Changing a nanobody against a DUF4325 domain-containing protein

The nanobody covers a surface of strands, helices and loops on the DUF4325 domain-containing protein from Aquiflexum balticum, where hydrophobic side chains lie among positively charged ones. All structures and binding effects here are computed rather than measured, and may be mistaken.

Target sequence: MSVTSVFRLRTSVLFVVDIGLLAKKRITILCNCMTINFSHIGNILGARVLGEEIRKEISSALARNEFVTFDFSGVDFISHGFADECFGKLLLTMKIEELKKKTTFKNANTLVKRTIAFALKERLLQLKSV

Starting binder: QVQLQESGGGLVQAGGSLRLSCAVSGSISGIESTGWYRQAPGKQREFVASISSDGNTYYRDSVKGRFTISRDNAKNTVYLQMNSLKPEDTAVYYCNADVSWLTRLAGDDDYWGQGTQVTVSS

Computed backbone of the complex, before any changes:
Amino acid sequence: MSVTSVFRLRTSVLFVVDIGLLAKKRITILCNCMTINFSHIGNILGARVLGEEIRKEISSALARNEFVTFDFSGVDFISHGFADECFGKLLLTMKIEELKKKTTFKNANTLVKRTIAFALKERLLQLKSV
Amino acid sequence: QVQLQESGGGLVQAGGSLRLSCAVSGSISGIESTGWYRQAPGKQREFVASISSDGNTYYRDSVKGRFTISRDNAKNTVYLQMNSLKPEDTAVYYCNADVSWLTRLAGDDDYWGQGTQVTVSS
Repeated sequence: MSVTSVFRLRTSVLFVVDIGLLAKKRITILCNCMTINFSHIGNILGARVLGEEIRKEISSALARNEFVTFDFSGVDFISHGFADECFGKLLLTMKIEELKKKTTFKNANTLVKRTIAFALKERLLQLKSV
Repeated sequence: QVQLQESGGGLVQAGGSLRLSCAVSGSISGIESTGWYRQAPGKQREFVASISSDGNTYYRDSVKGRFTISRDNAKNTVYLQMNSLKPEDTAVYYCNADVSWLTRLAGDDDYWGQGTQVTVSS
């Protein structure tokens, strides 16, 4: 059992499309939305192996066009290593603009947000070539 | 610009209740989440509760079932109803409005109130 499978929430967003004659039939569009609750892993997150495992789950969900919400409620601290393995390395296989469109971060304290942003910025600088 | 004004803090006995208010004004269209953080002396600021623009609510485990966050869109005000208060809830409570994409890539463009003191006596 993967550590991340306990913390995932899947929701479906139902869209109702009504057009004239089509008002008699609602077209249901299922949109898979995944939430990863990091505090279910711990209040302090430092393990690179754990970051890598979660990144694989994130990548898989994004490849399926799922929108991913990262819920950091209750997380007090993360290490740079965790942040790089979990989030920074996503930029090795996708552009930051795509990541921005498909994800959001919620409930992170200032330290956690800055640590993740630093990891992402480091990878952006590393990927520049002249 | 966004401005946040907290109110409703005070001194209360254990088991009592308080309702915190956060009035949000200014250019509010970019706010993805409004919520509450708290900081006790000598400790780091910690998440308490939040409400997203889509209406979803989030709570720290230690306050679930005791605290309720809500929003009045007509007044642009977010409330934290705090019931069954305990001495460990004593802290300065800060309202926060987050604009996300990782808070503008950690340029810290989120907004904070000045804080309101909550003191729970035993």

Numbering is sequential along each chain and follows no antibody scheme. CDR1, CDR2 and CDR3 are the binder's variable loops.

The first design is Y58F+S100G. Binder Tyr58 in CDR2 rests against target Asp71, Lys106 and Asn107, while binder Ser100 in CDR3 hydrogen-bonds to target Thr104 and the Phe105 backbone. Once these changes are in, predicted affinity is far lower. No reliable complex emerges to show which missing hydroxyl matters, and the starting binder stays.

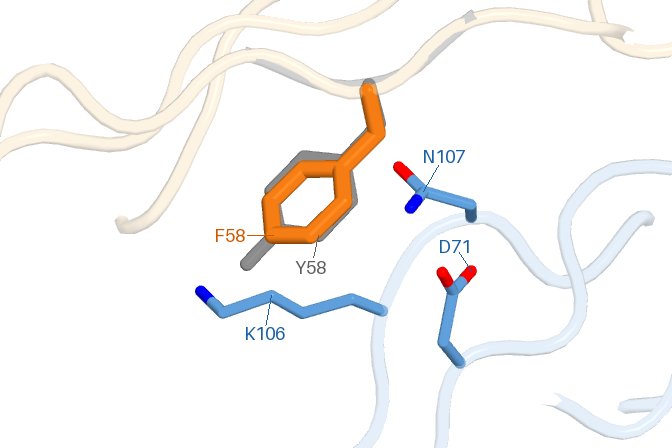
Y58F overlaid on the earlier pose, with the old side chain gray, the new one orange, and target Asp71, Lys106 and Asn107 blue. Only one of the repeated predictions is pictured each time, with dashes for its possible hydrogen bonds; the text follows the consensus of the predictions, so the two can differ.

Next comes S33M+Y58H+W101E+D108L. Besides Tyr58, it replaces binder Ser33, which grazes target Lys106; Trp101, nestled among target Ile96, Leu99, Lys100, Phe105 and Leu120; and Asp108, salt-bridged to target Arg114. In predicted binding, this design is far inferior to the start. It finds no convincing placement. Putting a charge in the tryptophan's greasy site is one plausible cause.

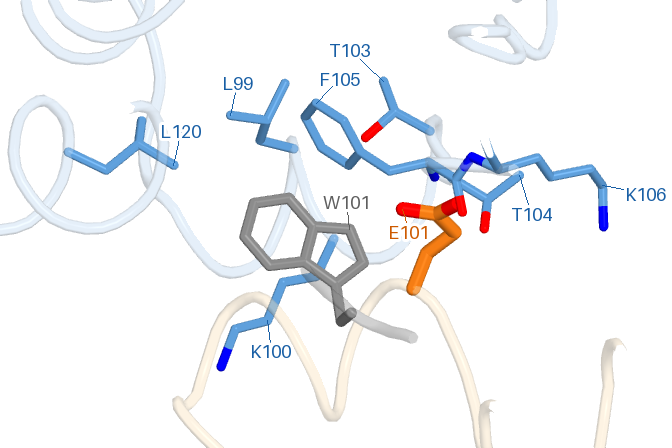
W101E overlaid on the earlier pose, near target Leu99, Lys100, Phe105 and Leu120.

In G30S+S52D+D54R+A106T, binder Gly30 and Asp54 have no lasting contacts to lose, Ser52 hydrogen-bonds to target Lys106, and Ala106 touches target Arg114 and Ala117. With these changes in place, the binder is modelled to bind better, and all four carry forward. The new Asp52 forms a salt bridge with target Lys106, and the threonine rests on target Arg114. Charge pairing is a likely contributor, though no change is tested alone.

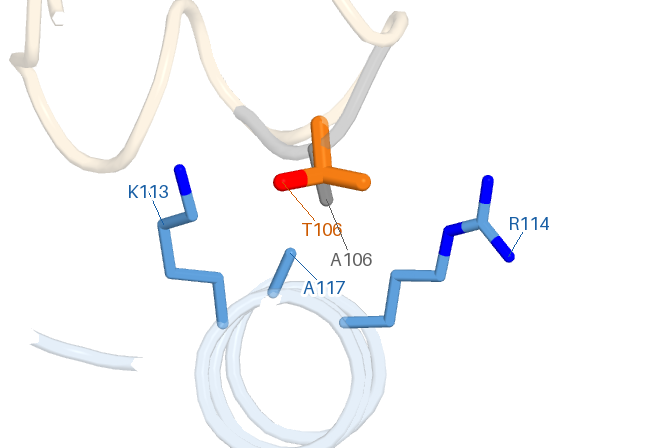
A106T beside target Lys113, Arg114 and Ala117.

S100D+T106S alters binder Ser100, now bonded to the target's Phe105 backbone, and Thr106, which lies against target Arg114. The variant behaves as a weaker binder in the prediction and is dropped. The aspartate adds a hydrogen bond to target Thr104, and the serine one to the Arg114 backbone, but binder Glu32 loses its bond to Thr104. The two acids may compete for that spot.

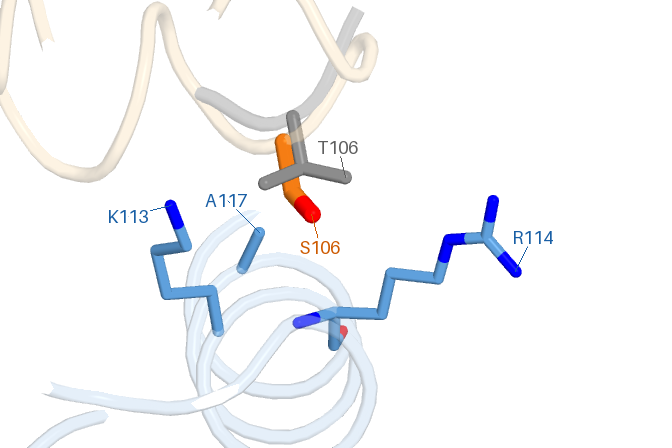
T106S beside target Lys113, Arg114 and Ala117.

E32D+S100G shortens binder Glu32, the CDR1 partner of target Thr104, and removes the serine side chain at the target's Phe105 backbone. With this pair, the binder is expected to bind more tightly, and it becomes the best design so far. Binder Asp32 makes a salt bridge to target Lys106, which may outweigh Gly100 having no steady contact and framework Tyr37 losing its bond to the target's Ala108 backbone. Since glycine is acceptable here, suspicion in the first design shifts toward Y58F.

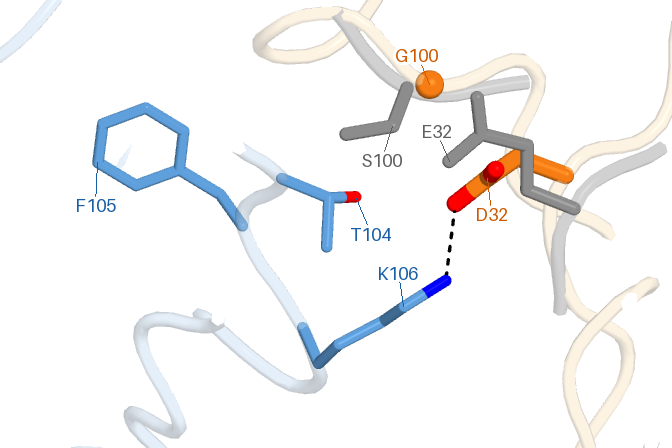
E32D+S100G beside target Thr104, Phe105 and Lys106.

V99L+T103S changes CDR3 at Val99, which has no regular target partner, and Thr103, which touches and hydrogen-bonds to target Lys113. With both in the sequence, computed affinity is higher, and both are kept. Binder Ser103 preserves those interactions and Leu99 still makes no steady contact, so the contacts do not explain the gain.

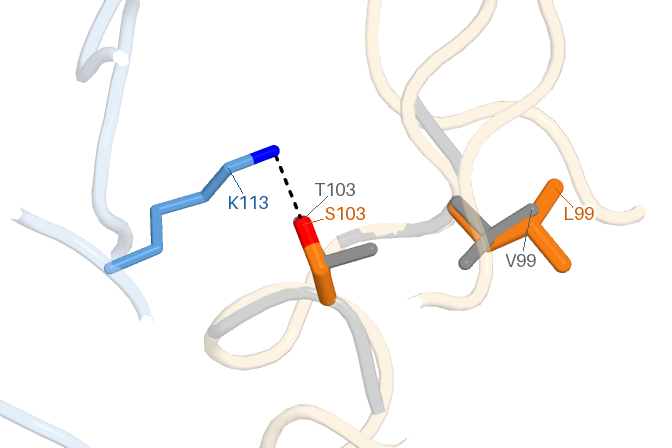
V99L+T103S near target Lys113.

D52I+S103F+L105M+D110R replaces binder Asp52, paired with target Lys106; Ser103 and Asp110, both engaging target Lys113; and Leu105, lying on target Ala117, Leu120 and Lys121. The changes make predicted binding far inferior to that of the best design so far. The complex is uncertain, but removing acids from two lysines and adding a positive charge probably hurts.

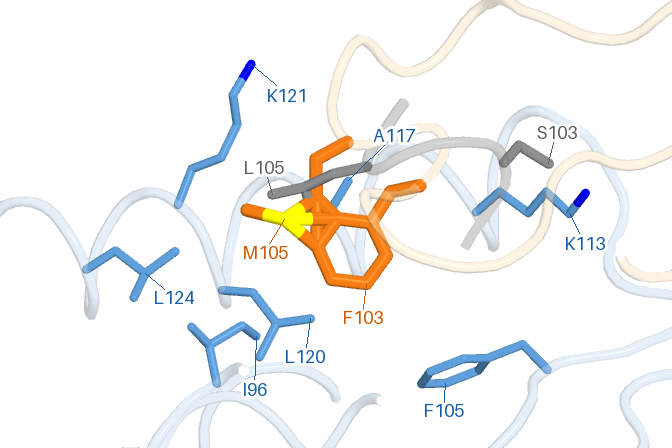
S103F+L105M near target Lys113, Ala117, Leu120 and Lys121.

R54S+L102S changes binder Arg54, which only brushes target Phe67, and Leu102, tucked between strand residue Phe105 and helix residues Lys113, Ile116 and Ala117 of the target. With both serines in place, the binder is predicted to bind much worse. It has no dependable pose, plausibly because serine is too small and polar for the leucine's site.

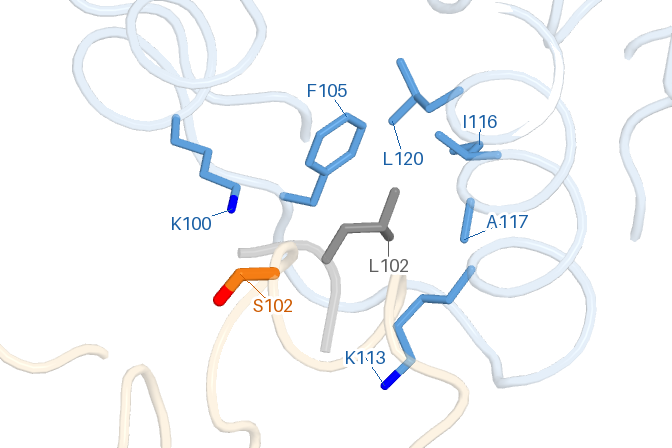
L102S overlaid on the earlier pose, near target Phe105, Lys113, Ile116 and Ala117.

In S33D+S103Y, the binder gives up serines that currently hydrogen-bond to target Lys106 and Lys113, respectively. The variant is modelled as a severely compromised binder, with no trustworthy placement. Tyrosine may be too bulky, or another acid may be unwelcome near binder Asp32 and Asp52.

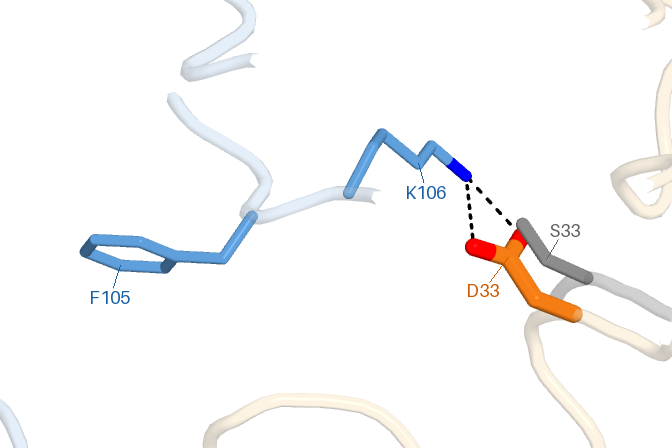
S33D beside target Phe105 and Lys106.

L102E+L105Q swaps both CDR3 leucines that lie along the target helix around Ala117. With these changes, the binder is expected to bind far less tightly. No clear complex forms in the model. Polar side chains are costly to take out of water and probably suit this hydrophobic patch poorly.

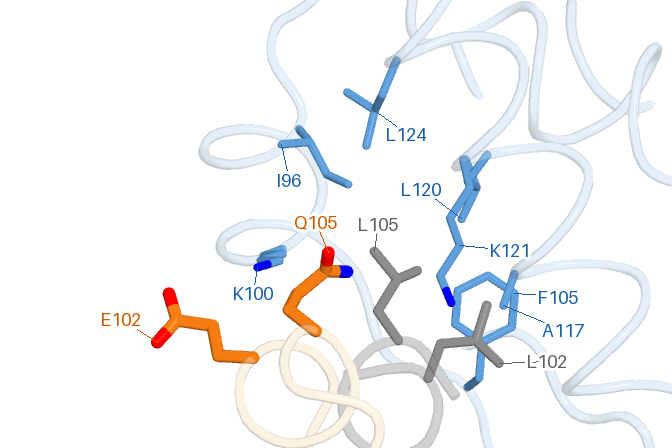
L102E+L105Q overlaid on the earlier pose, near target Phe105, Ala117, Leu120 and Lys121.

D98T+L102F alters two binder residues at target Lys113: Asp98 pairs with its charge, and Leu102 presses against it. After these substitutions, predicted affinity is much lower. The pose is unresolved, and either the missing salt bridge or an oversized ring could be responsible.

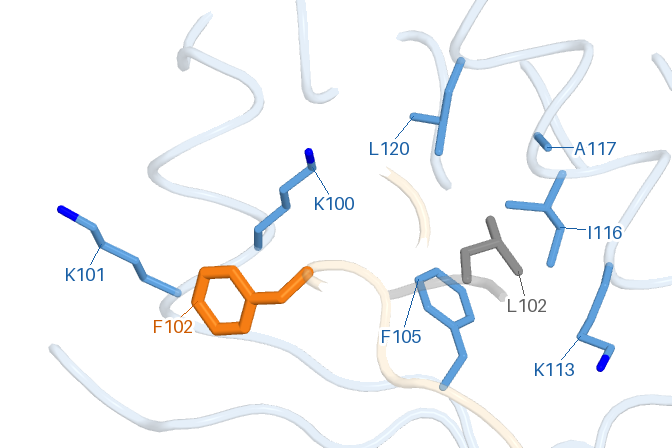
L102F overlaid on the earlier pose, near target Phe105, Lys113, Ile116 and Ala117.

D52Y+Y58E+W101Q+L105D replaces binder Asp52 and Tyr58, both against target Lys106, and binder Trp101 and Leu105, both against target Leu120. In computed binding, it falls far below the best design so far. No credible arrangement appears, which may reflect losing hydrophobic packing and a charge pair together.

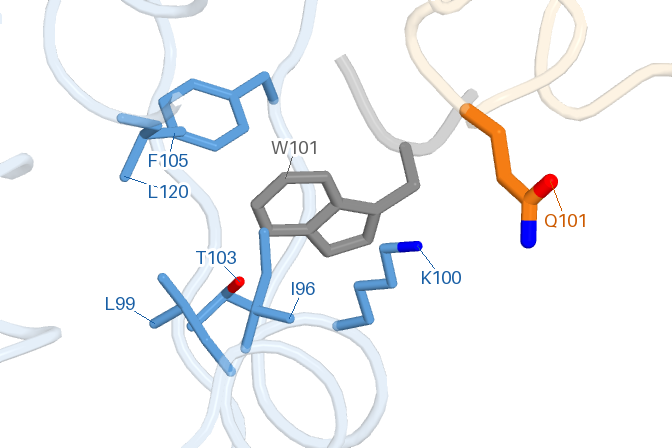
W101Q overlaid on the earlier pose, near target Leu99, Lys100, Phe105 and Leu120.

S50K+D108W changes binder Ser50, hydrogen-bonded to target Asn107, and Asp108, the partner of target Arg114. With these in place, modelled binding is far worse. The lysine still bonds to Asn107, but the tryptophan finds no stable contact. Binder Ser33, Phe47 and Asp98 also lose their links to target Lys106, Ser73 and Lys113, respectively, suggesting that the larger side chains disturb the wider fit.

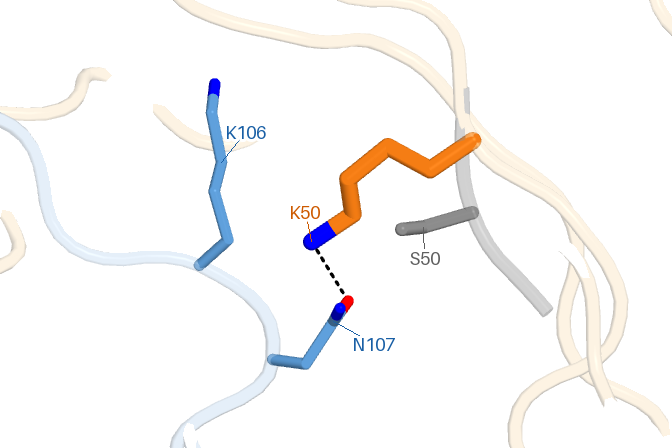
S50K beside target Lys106 and Asn107.

D32E+D52S restores the starting residues where binder Asp32 and Asp52 pair with target Lys106. The variant comes out as a weaker binder in the prediction. Binder Glu32 keeps a salt bridge and regains target Thr104, but Ser52 hardly reaches the lysine. This supports the inference that the aspartates suit Lys106 better.

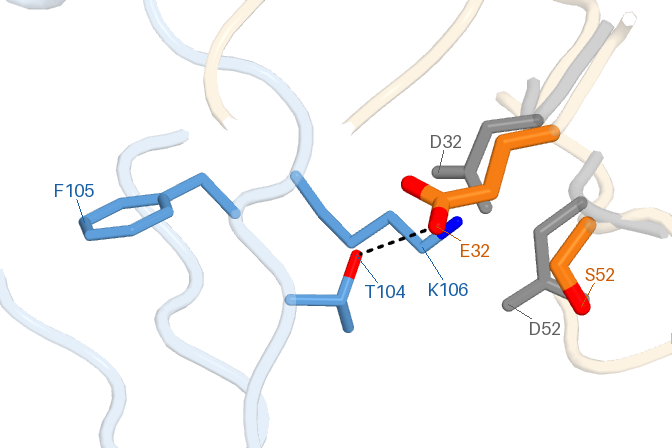
D32E+D52S beside target Thr104, Phe105 and Lys106.

D32Y+L102K takes binder Asp32 from target Lys106, and binder Leu102 from its site by target Phe105 and Ile116. The resulting binder is expected to hold far less tightly. Its position is uncertain. Likely costs include the lost acid and a positive charge in a greasy site beside target Lys113.

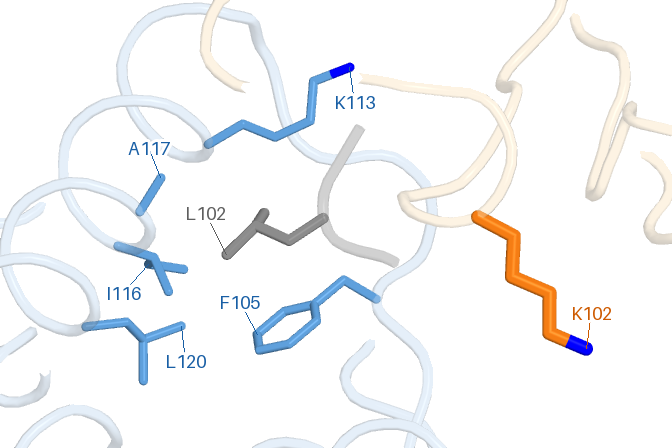
L102K overlaid on the earlier pose, near target Phe105, Lys113 and Ile116.

W101V+T106M changes binder Thr106, on target Arg114, and Trp101, which both fills a hydrophobic site and hydrogen-bonds to the backbone of target Lys100 and Thr103. Once these are in, computed affinity is far lower, and no reliable pose remains. Valine is hydrophobic, but probably cannot replace the indole's broad surface and hydrogen-bond donor. The methionine's share is unknown.

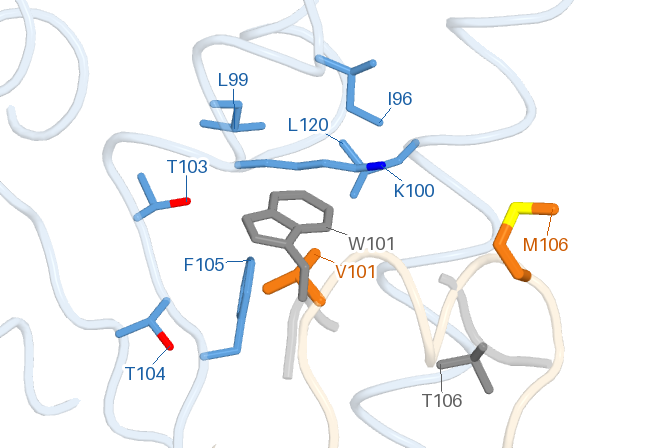
W101V+T106M overlaid on the earlier pose, near target Lys100, Thr103, Phe105 and Leu120.

Y58N+D110E removes the binder's ring from target Asp71, Lys106 and Asn107, and lengthens an acid paired with target Lys113. Predicted binding is far inferior to that of the best design so far. The glutamate keeps the salt bridge and the asparagine bonds to Asp71. Binder Asp32 gains a bond to target Thr104, while Ser33 loses its bond to Lys106. Lost aromatic packing seems the likelier cause.

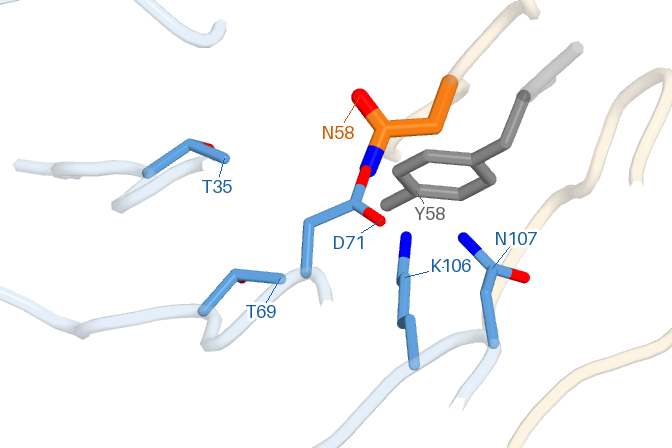
Y58N beside target Asp71, Lys106 and Asn107.

N56R+T106A changes binder Asn56, a CDR2 residue without a lasting contact, and trims Thr106 at target Arg114. With this pair in place, the binder is predicted to bind much worse. The arginine gains a hydrogen bond to target Thr35 and the alanine still touches Arg114, so the contacts leave this drop unexplained.

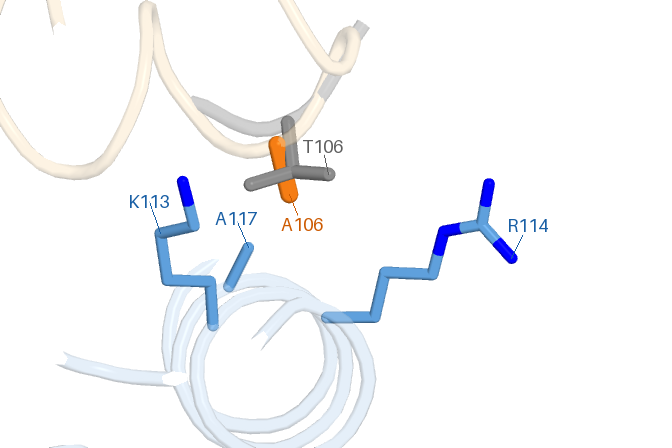
T106A beside target Lys113, Arg114 and Ala117.

The best design overall is the sixth, carrying G30S+E32D+S52D+D54R+V99L+S100G+T103S+A106T. It has a confidently modelled interface and is predicted to bind far better than the start.

Final binder: QVQLQESGGGLVQAGGSLRLSCAVSGSISSIDSTGWYRQAPGKQREFVASIDSRGNTYYRDSVKGRFTISRDNAKNTVYLQMNSLKPEDTAVYYCNADLGWLSRLTGDDDYWGQGTQVTVSS

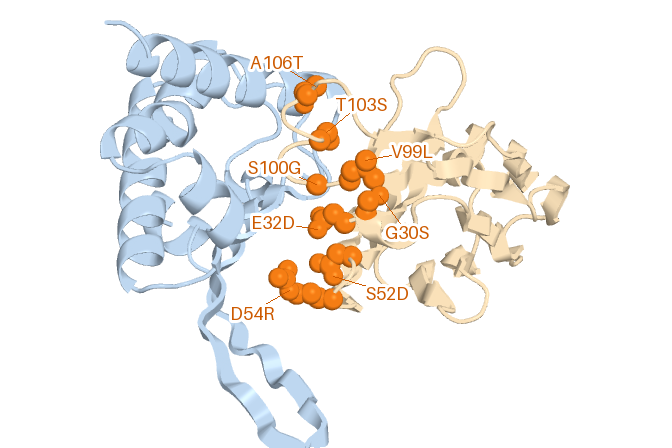
The final complex, with the target pale blue, the binder pale orange, and side chains that differ from the start as orange spheres.

The predictions favor a hydrophobic CDR3 center, with binder Trp101, Leu102 and Leu105 covering target Phe105 and the neighboring helix. They also favor acids facing the surrounding positive charges: binder Asp32 and Asp52 at target Lys106, Asp98 and Asp110 at target Lys113, and Asp108 at target Arg114. Tyrosine at binder position 58 and small hydroxyl-bearing residues at 33, 50, 103 and 106 complete the preferred surface.

They disfavor polar, charged or very differently sized replacements in the hydrophobic center, removal of the paired acids or Tyr58, and bulky residues at binder positions 50 and 103. Because every design combines changes, these preferences are inferences, and an added hydrogen bond alone is no assurance of better predicted binding.